# An antibody Fv against a tail assembly protein

The most distinctive residue of this site on the tail assembly protein is a helical methionine, approached both by the antibody's heavy-chain CDR-H3 and by its light-chain framework.

Target: MTTNSPVVVTMKDIRACKMCSGGTRDFFRRHNMDWSKFLAEGLPEEQFIATGDAMAMQVVNKARERHGR

Starting Fv: VH: QVQLVESGGGLVKPGGSLRLSCAASGFTFRKVSMNWVRQAPGKGLEWVGRINAKVLNYTTDHAAPVKGRFAISRDDSENTLYLQMNSLKTEDTAVYYCTTFIMVRRGGPLTYGSVWGQGTMVTVSS VL: DIQMTQSPSSLSASVGDRVTITCRAGQSIYKYLNWYQQKPGKAPKLLIYAASTLQSGVPSRFSGSGSGTDFTLTISSLQREDFATYYCQQESTHWSFGGGTKVEIK

Predicted structure:
């Protein structure tokens, strides 16, 4: 039986995509995403998917790989 | 079939109001943020604004020229995006597109797709 | 908002020519740049996202390059169906588009 835990994006996934920190913080501000919560515990992939941002998709794909998805 | 269809365009006098609609089908509308983009006749593309998905608290942003005059809303139960345009000016004359990016999974990594409607014409003229 | 300066505004070319279109951002947008193709009476079509990633179904003669402030779209061998207007679009902050480049047959 395979269970699917929620995919959570963390800073590991940002770094795996080689995204620069300035662009990432601007992205969070533009989409009203909680930077402090992200650093502390990550954010669910659904927030990134909802943005429709091409770089967000790449980050989600890295997070899914890390989760075995 | 993924589709966006705009409606509600027409002729309106300066200072008037108009509400545009964008009907979505073929994807999970409630999970994606939506954008309005306009194009004046013979001119380039201009971003008008965005409304975020529920997971991002339905927040909105607008381009400077329309801020305070235009309002973006959505009805997730009807899969419909709206643009309320008030205090219209002649420079608002354009084809208005609704558009988004979707992320599609087909048993592998997410793939990226751009979705546009065919647009609805708004003419602001005395 | 970030100003995008696209050049040239128009060009004339023949089938088989190599075409280069440039886009310059007023400040660094990293790789948050997309390229679109638009034909008269149609909505824009995405060609390239994240500066250099080719969208599925787009012919390999299209390529994108650059990061930071300077970006280039290249069509290695122009085809009849490539006569259109091309736009760059940044998404590092809000969206903004370049002024467009109309590619005409000569």
């Amino acid at each position: 039986m395979t269970t699917n835990s929620p995919v959570v994006v963390t800073m590991k996934d940002i770094r795996a995509c080689k995204m620069c920190s300035g662009g990432t913080r601007d992205f969070f501000r533009r989409h009203n995403m909680d930077w402090s919560k992200f650093l502390a515990e990550g954010l669910p992939e659904e927030q990134f998917i909802a943005t429709g941002d091409a770089m967000a998709m790449q980050v989600v794909n890295k997070a899914r790989e890390r989760h075995g998805r | 079939q993924v589709q966006l269809v705009e409606s509600g365009g027409g002729l309106v006098k300066p200072g008037g109001s108009l509400r545009l609609s964008c009907a979505a089908s073929g994807f999970t509308f409630r999970k994606v943020s939506m954008n309005w983009v306009r194009q004046a006749p013979g001119k380039g593309l201009e971003w008008v604004g965005r409304i975020n998905a529920k997971v991002l608290n339905y927040t909105t942003d607008h381009a400077a020229p329309v801020k305070g005059r235009f309002a973006i809303s959505r009805d997730d139960s009807e899969n419909t995006l709206y643009l309320q345009m008030n205090s219209l000016k002649t420079e608002d004359t354009a084809v208005y597109y609704c558009t988004t990016f979707i992320m599609v999974r087909r048993g592998g990594p997410l793939t990226y797709g751009s979705v546009w409607g065919q647009g609805t014409m708004v003419t602001v003229s005395s | 908002d970030i100003q995008m300066t696209q050049s040239p505004s128009s060009l004339s070319a023949s089938v088989g020519d190599r075409v280069t279109i440039t886009c310059r951002a007023g400040q660094s947008i990293y790789k948050y740049l997309n390229w679109y193709q638009q034909k008269p009476g149609k909505a824009p079509k995405l060609l390239i996202y994240a500066a250099s990633t080719l969208q599925s179904g787009v012919p390999s003669r299209f390529s994108g390059s650059g990061s930071g402030t300077d970006f280039t779209l290249t069509i290695s061998s122009l085809q009849r169906e490539d006569f259109a207007t091309y736009y760059c679009q940044q998404e590092s902050t809000h969206w903004s588009f370049g002024g467009g480049t109309k590619v005409e047959i000569k």

That methionine is the target's M57, and G52 and D53 lie in a loop just before it. Numbering runs sequentially along each chain, and binder residues are labelled heavy-chain or light-chain. All structures and effects here are computed predictions, and real binding may differ.

## Around the target's M57 and A50

The first step is heavy-chain M103L, at a CDR-H3 methionine lying against the target's I49, G52 and M57. The variant is predicted to lose affinity. Leucine trades G52 for V60, while heavy-chain L110 loses I49, M57 and V60, so the branched side chain may displace its neighbour.

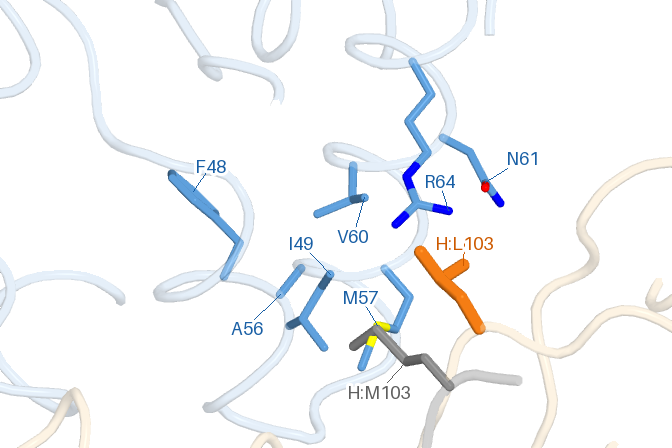
Heavy-chain M103L near the target's I49, M57 and V60, with the old side chain gray, the new one orange and the target blue. Here and below, any dashes link polar atoms that lie close in one sampled model; the description keeps to bonds found in a majority of the models.

Next comes heavy-chain N52I with light-chain Y49R. The asparagine has no stable contact, and the tyrosine rests on the target's A54 and M57. In prediction, the pair falls far below the running best. No reliable complex emerges; a charge on that nonpolar patch could be responsible, but so could the isoleucine.

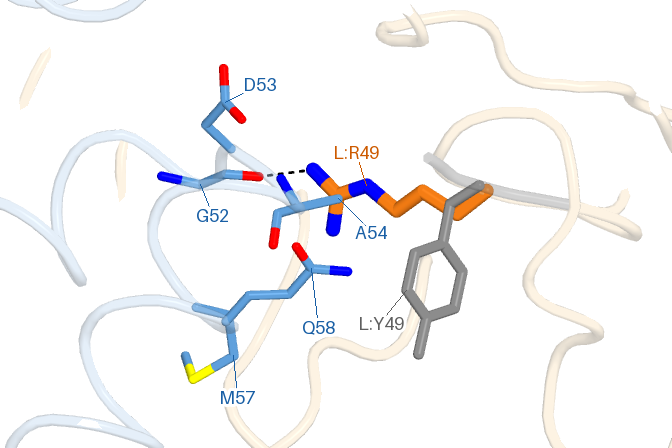
Light-chain Y49R beside the target's A54 and M57.

Heavy-chain S33Y replaces a CDR-H1 serine whose backbone and hydroxyl both hydrogen-bond to the backbone of the target's A50. The edit is expected to weaken the interaction. Tyrosine keeps the backbone bond and reaches T51 and G52, but that apparently does not repay the lost hydroxyl bond.

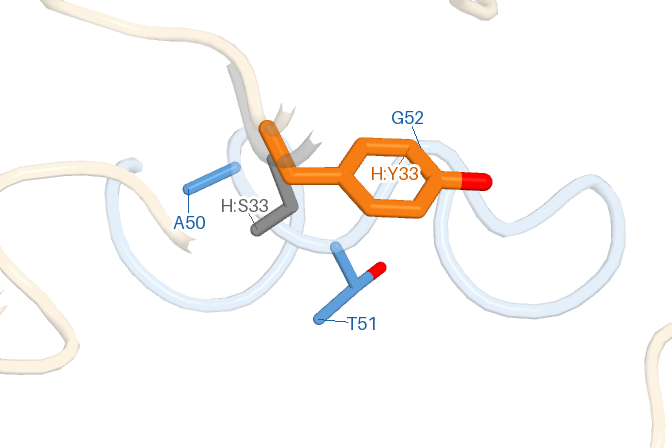
Heavy-chain S33Y by the target's A50, T51 and G52.

Heavy-chain L56I comes with light-chain T53G. The leucine covers the target's Q47, A50 and T51, while the threonine grazes Q58. Predicted affinity goes down. Isoleucine retains only A50, suggesting that branching near the backbone fits poorly, though the glycine's share is unknown.

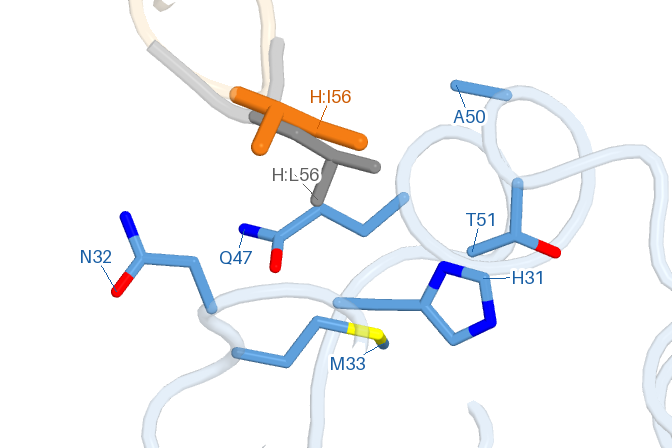
Heavy-chain L56I near the target's Q47, A50 and T51.

## CDR-H3 and the light-chain loops

Heavy-chain S33D/L110N/T111Y accompanies light-chain Y32F. The serine bonds to the target's A50, and the leucine sits on I49, M57, V60 and R64 with a backbone bond to N61. The threonine brushes M57, and the tyrosine meets G23 and M55. Taken together, the edits appear strongly unfavorable for predicted binding. The complex cannot be placed reliably, perhaps because polar groups replace both a backbone anchor and a hydrophobic one.

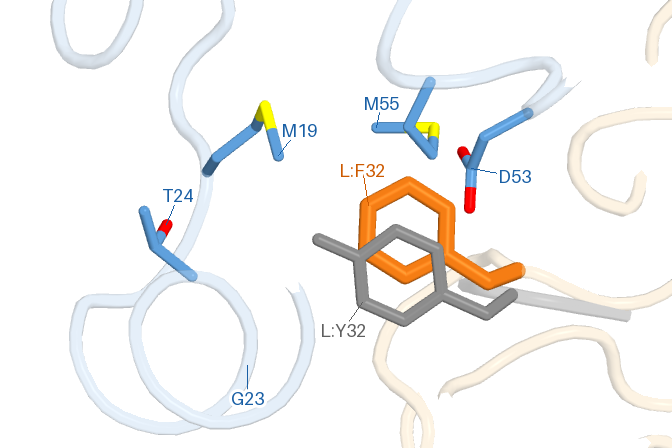
Light-chain Y32F, laid onto the earlier pose, near the target's G23 and M55.

Heavy-chain Y112I and light-chain Y30D remove two rings. The first spans the target's G52, D53, A54 and M57, bonding to the G52 and A54 backbones; the second lies on C20, G22 and G23. The variant roughly keeps its predicted affinity and is not carried forward. Isoleucine holds only M57, but the aspartate bonds to the C20 backbone and heavy-chain R50 forms a salt bridge with D53, which may compensate.

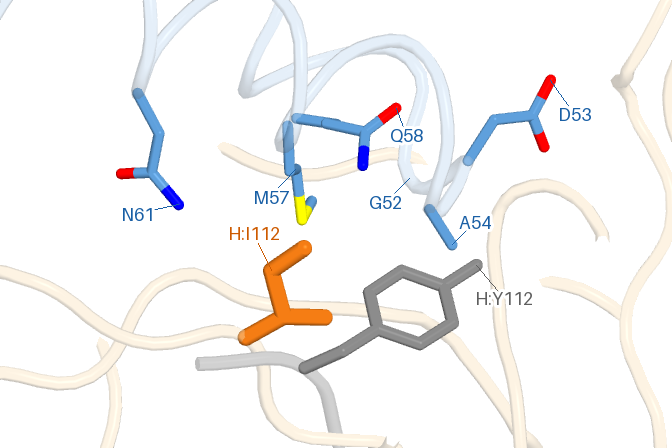
Heavy-chain Y112I beside the target's G52, D53, A54 and M57.

The next step joins heavy-chain F101Y/L110M/Y112F to light-chain E91D. The phenylalanine touches the target's G52, and the leucine and tyrosine flank M57. The glutamate makes a backbone bond to R30 and sits near the like-charged D53. This set is predicted to underperform the running best. Methionine lets go of I49, M57 and V60, a plausible cost, and the hydrogen bonds at heavy-chain 112 and light-chain 91 also disappear.

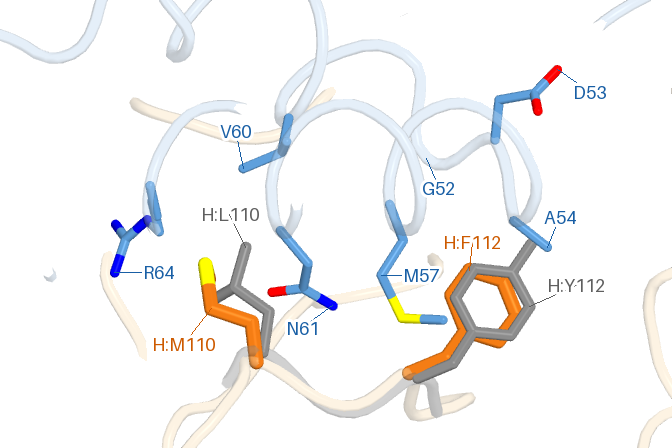
Heavy-chain L110M/Y112F near the target's A54, M57, V60 and R64.

Light-chain K31N/S92R changes a lysine without a lasting contact and a serine that skims the target's R30. The pair strengthens the modelled interaction and becomes the running best. Arginine forms a salt bridge with D26 and a backbone bond to R30. The asparagine finds no stable partner, so the new charge pair is the likelier cause.

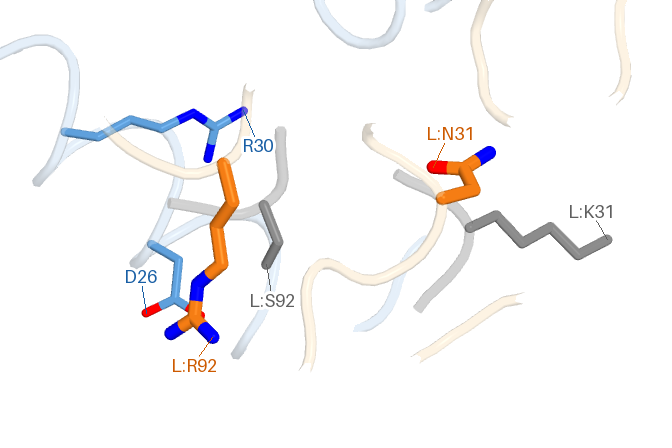
Light-chain K31N/S92R, shown with the target's D26 and R30.

## From the target's Q47 to R64

Heavy-chain S33N/L56F/P109T comes with light-chain Y30G. Here the serine bonds to the target's A50, the leucine touches M33, Q47 and A50, the proline grazes N61, and the tyrosine rests on G23. Predicted affinity drops. Asparagine preserves the A50 bonds, but phenylalanine swaps Q47 for T51 and glycine gives up G23; either loss might matter.

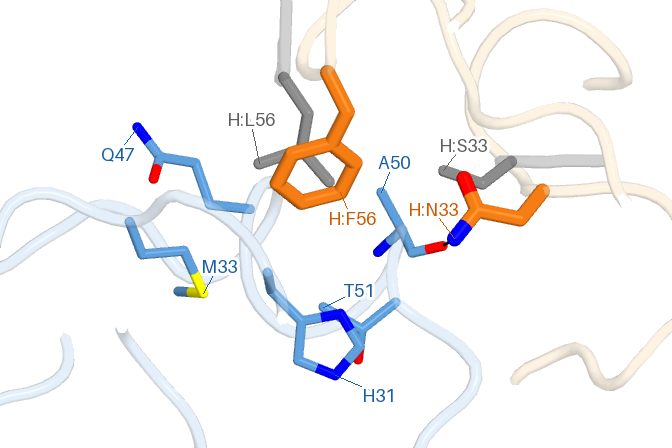
Heavy-chain S33N/L56F near the target's M33, Q47, A50 and T51.

Heavy-chain F101N replaces the ring lying on the target's G52. On its own, it appears to favor binding in the prediction, and it joins the running best. Asparagine keeps the contact and adds a hydrogen bond to the G52 backbone. Glycine leaves its backbone accessible, which probably suits a short amide.

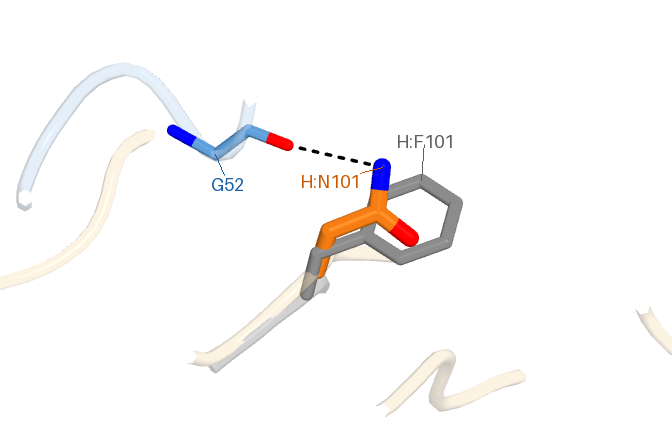
Heavy-chain F101N at the target's G52.

Heavy-chain V32R/L110D alters a valine at the edge of the target's A50 and the leucine on I49, M57, V60 and R64. The variant loses much of its predicted affinity. Arginine makes only glancing contacts. Aspartate gains a salt bridge with R64 but abandons the nonpolar patch and the N61 bond, probably a poor exchange.

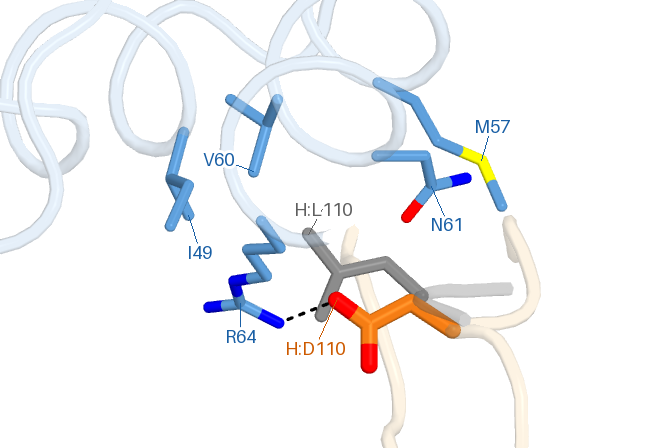
Heavy-chain L110D among the target's I49, M57, V60, N61 and R64.

Heavy-chain R50Y/L56F/N101W/Y112W changes the arginine bonded to the target's R30 backbone, the leucine on M33 and Q47, and the asparagine and tyrosine bonded to G52. Its predicted binding trails the running best by a wide margin. The rings at 50, 56 and 101 add contacts, but the pose shifts, heavy-chain W112 keeps only M57, and heavy-chain V55 leaves E46 and Q47. The combined bulk seems too much for the site.

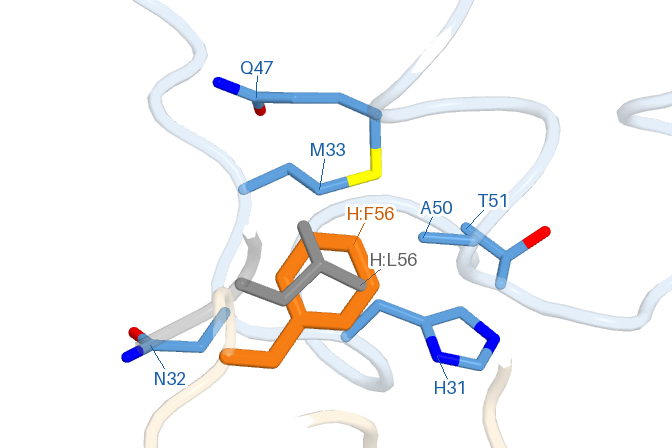
Heavy-chain L56F near the target's H31, M33, Q47, A50 and T51.

## The target's R30 and G52 and their surroundings

Heavy-chain N101L and light-chain T93Q replace the amide bonded to the target's G52 and a threonine with a backbone bond to R30. The pair is expected to weaken the interaction greatly. Leucine touches G52 and A54 without the hydrogen bond, and glutamine hardly reaches R30. Losing both bonds plausibly explains the drop.

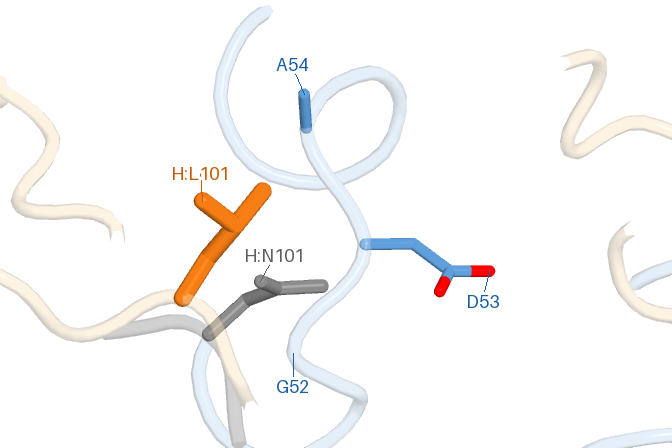
Heavy-chain N101L by the target's G52, D53 and A54.

Heavy-chain V55I/Y112L comes with light-chain E91T/H94N. The valine meets the target's E46 and Q47, and the tyrosine spans G52 to A54 and M57. The glutamate bonds to R30 near D53, and the histidine brushes R30. Predicted affinity goes up, making this the running best. Isoleucine keeps the valine's partners, leucine holds only M57, and both new light-chain residues touch lightly. Elsewhere, heavy-chain L56 bonds to N32 and light-chain N31 to the M19 backbone. Removing an acid beside D53 may help, but no edit is isolated.

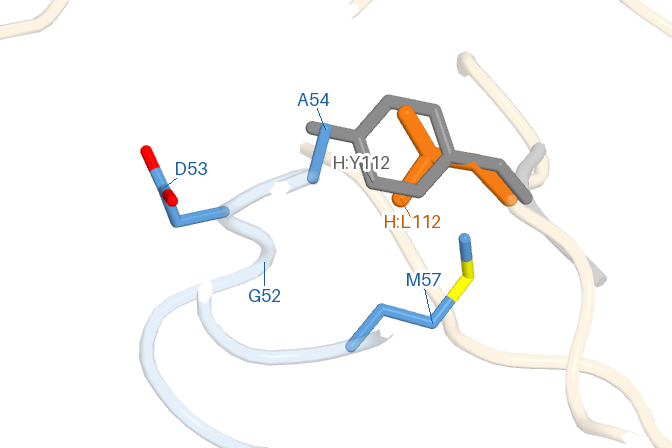
Heavy-chain Y112L beside the target's G52, D53, A54 and M57.

Heavy-chain L56Q/N101Q/M103E is combined with light-chain W95E. The leucine engages the target's N32 and Q47, the asparagine G52, and the methionine I49, G52, A56 and M57; the tryptophan has no regular target contact. As a set, the edits appear to disfavor predicted binding heavily. No dependable pose is found. A charge against the nonpolar patch is one suspect, though any of these edits could contribute.

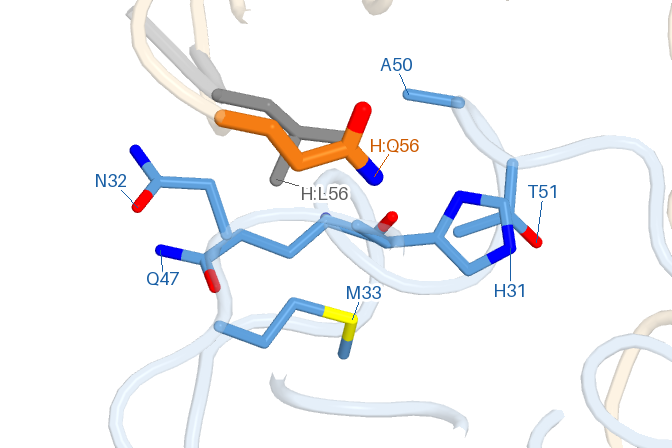
Heavy-chain L56Q, laid onto the earlier pose, near the target's N32 and Q47.

## The interface as a whole

The best design carries heavy-chain V55I/F101N/Y112L and light-chain K31N/E91T/S92R/H94N. It is predicted to bind far better than the start, with a confidently modelled interface.

Final Fv: VH: QVQLVESGGGLVKPGGSLRLSCAASGFTFRKVSMNWVRQAPGKGLEWVGRINAKILNYTTDHAAPVKGRFAISRDDSENTLYLQMNSLKTEDTAVYYCTTNIMVRRGGPLTLGSVWGQGTMVTVSS VL: DIQMTQSPSSLSASVGDRVTITCRAGQSIYNYLNWYQQKPGKAPKLLIYAASTLQSGVPSRFSGSGSGTDFTLTISSLQREDFATYYCQQTRTNWSFGGGTKVEIK

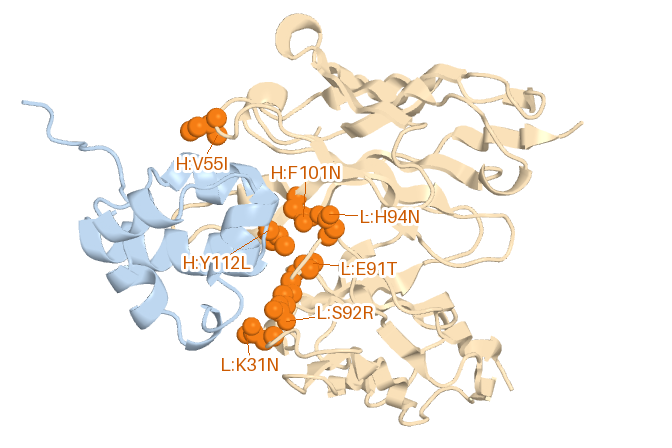
The final complex, with the target pale blue, the binder pale orange and side chains that differ from the start as orange spheres.

The predictions favor hydrophobic cover for the target's I49, M57 and V60, supplied by methionine at heavy-chain 103 and leucine at 110. They favor small hydrogen-bonding side chains against the target's backbone: serine at heavy-chain 33 for A50 and asparagine at 101 for G52, the only gain traced to a single edit.

On evidence from combined edits, they also favor arginine at light-chain 92 opposite D26, a neutral residue at light-chain 91 near D53, and leucine at heavy-chain 56 against Q47. Heavy-chain 112 can be aliphatic while still reaching M57. The things to avoid appear to be charge on the M57 patch, several added rings at once, and trading a close hydrogen bond for broader contact.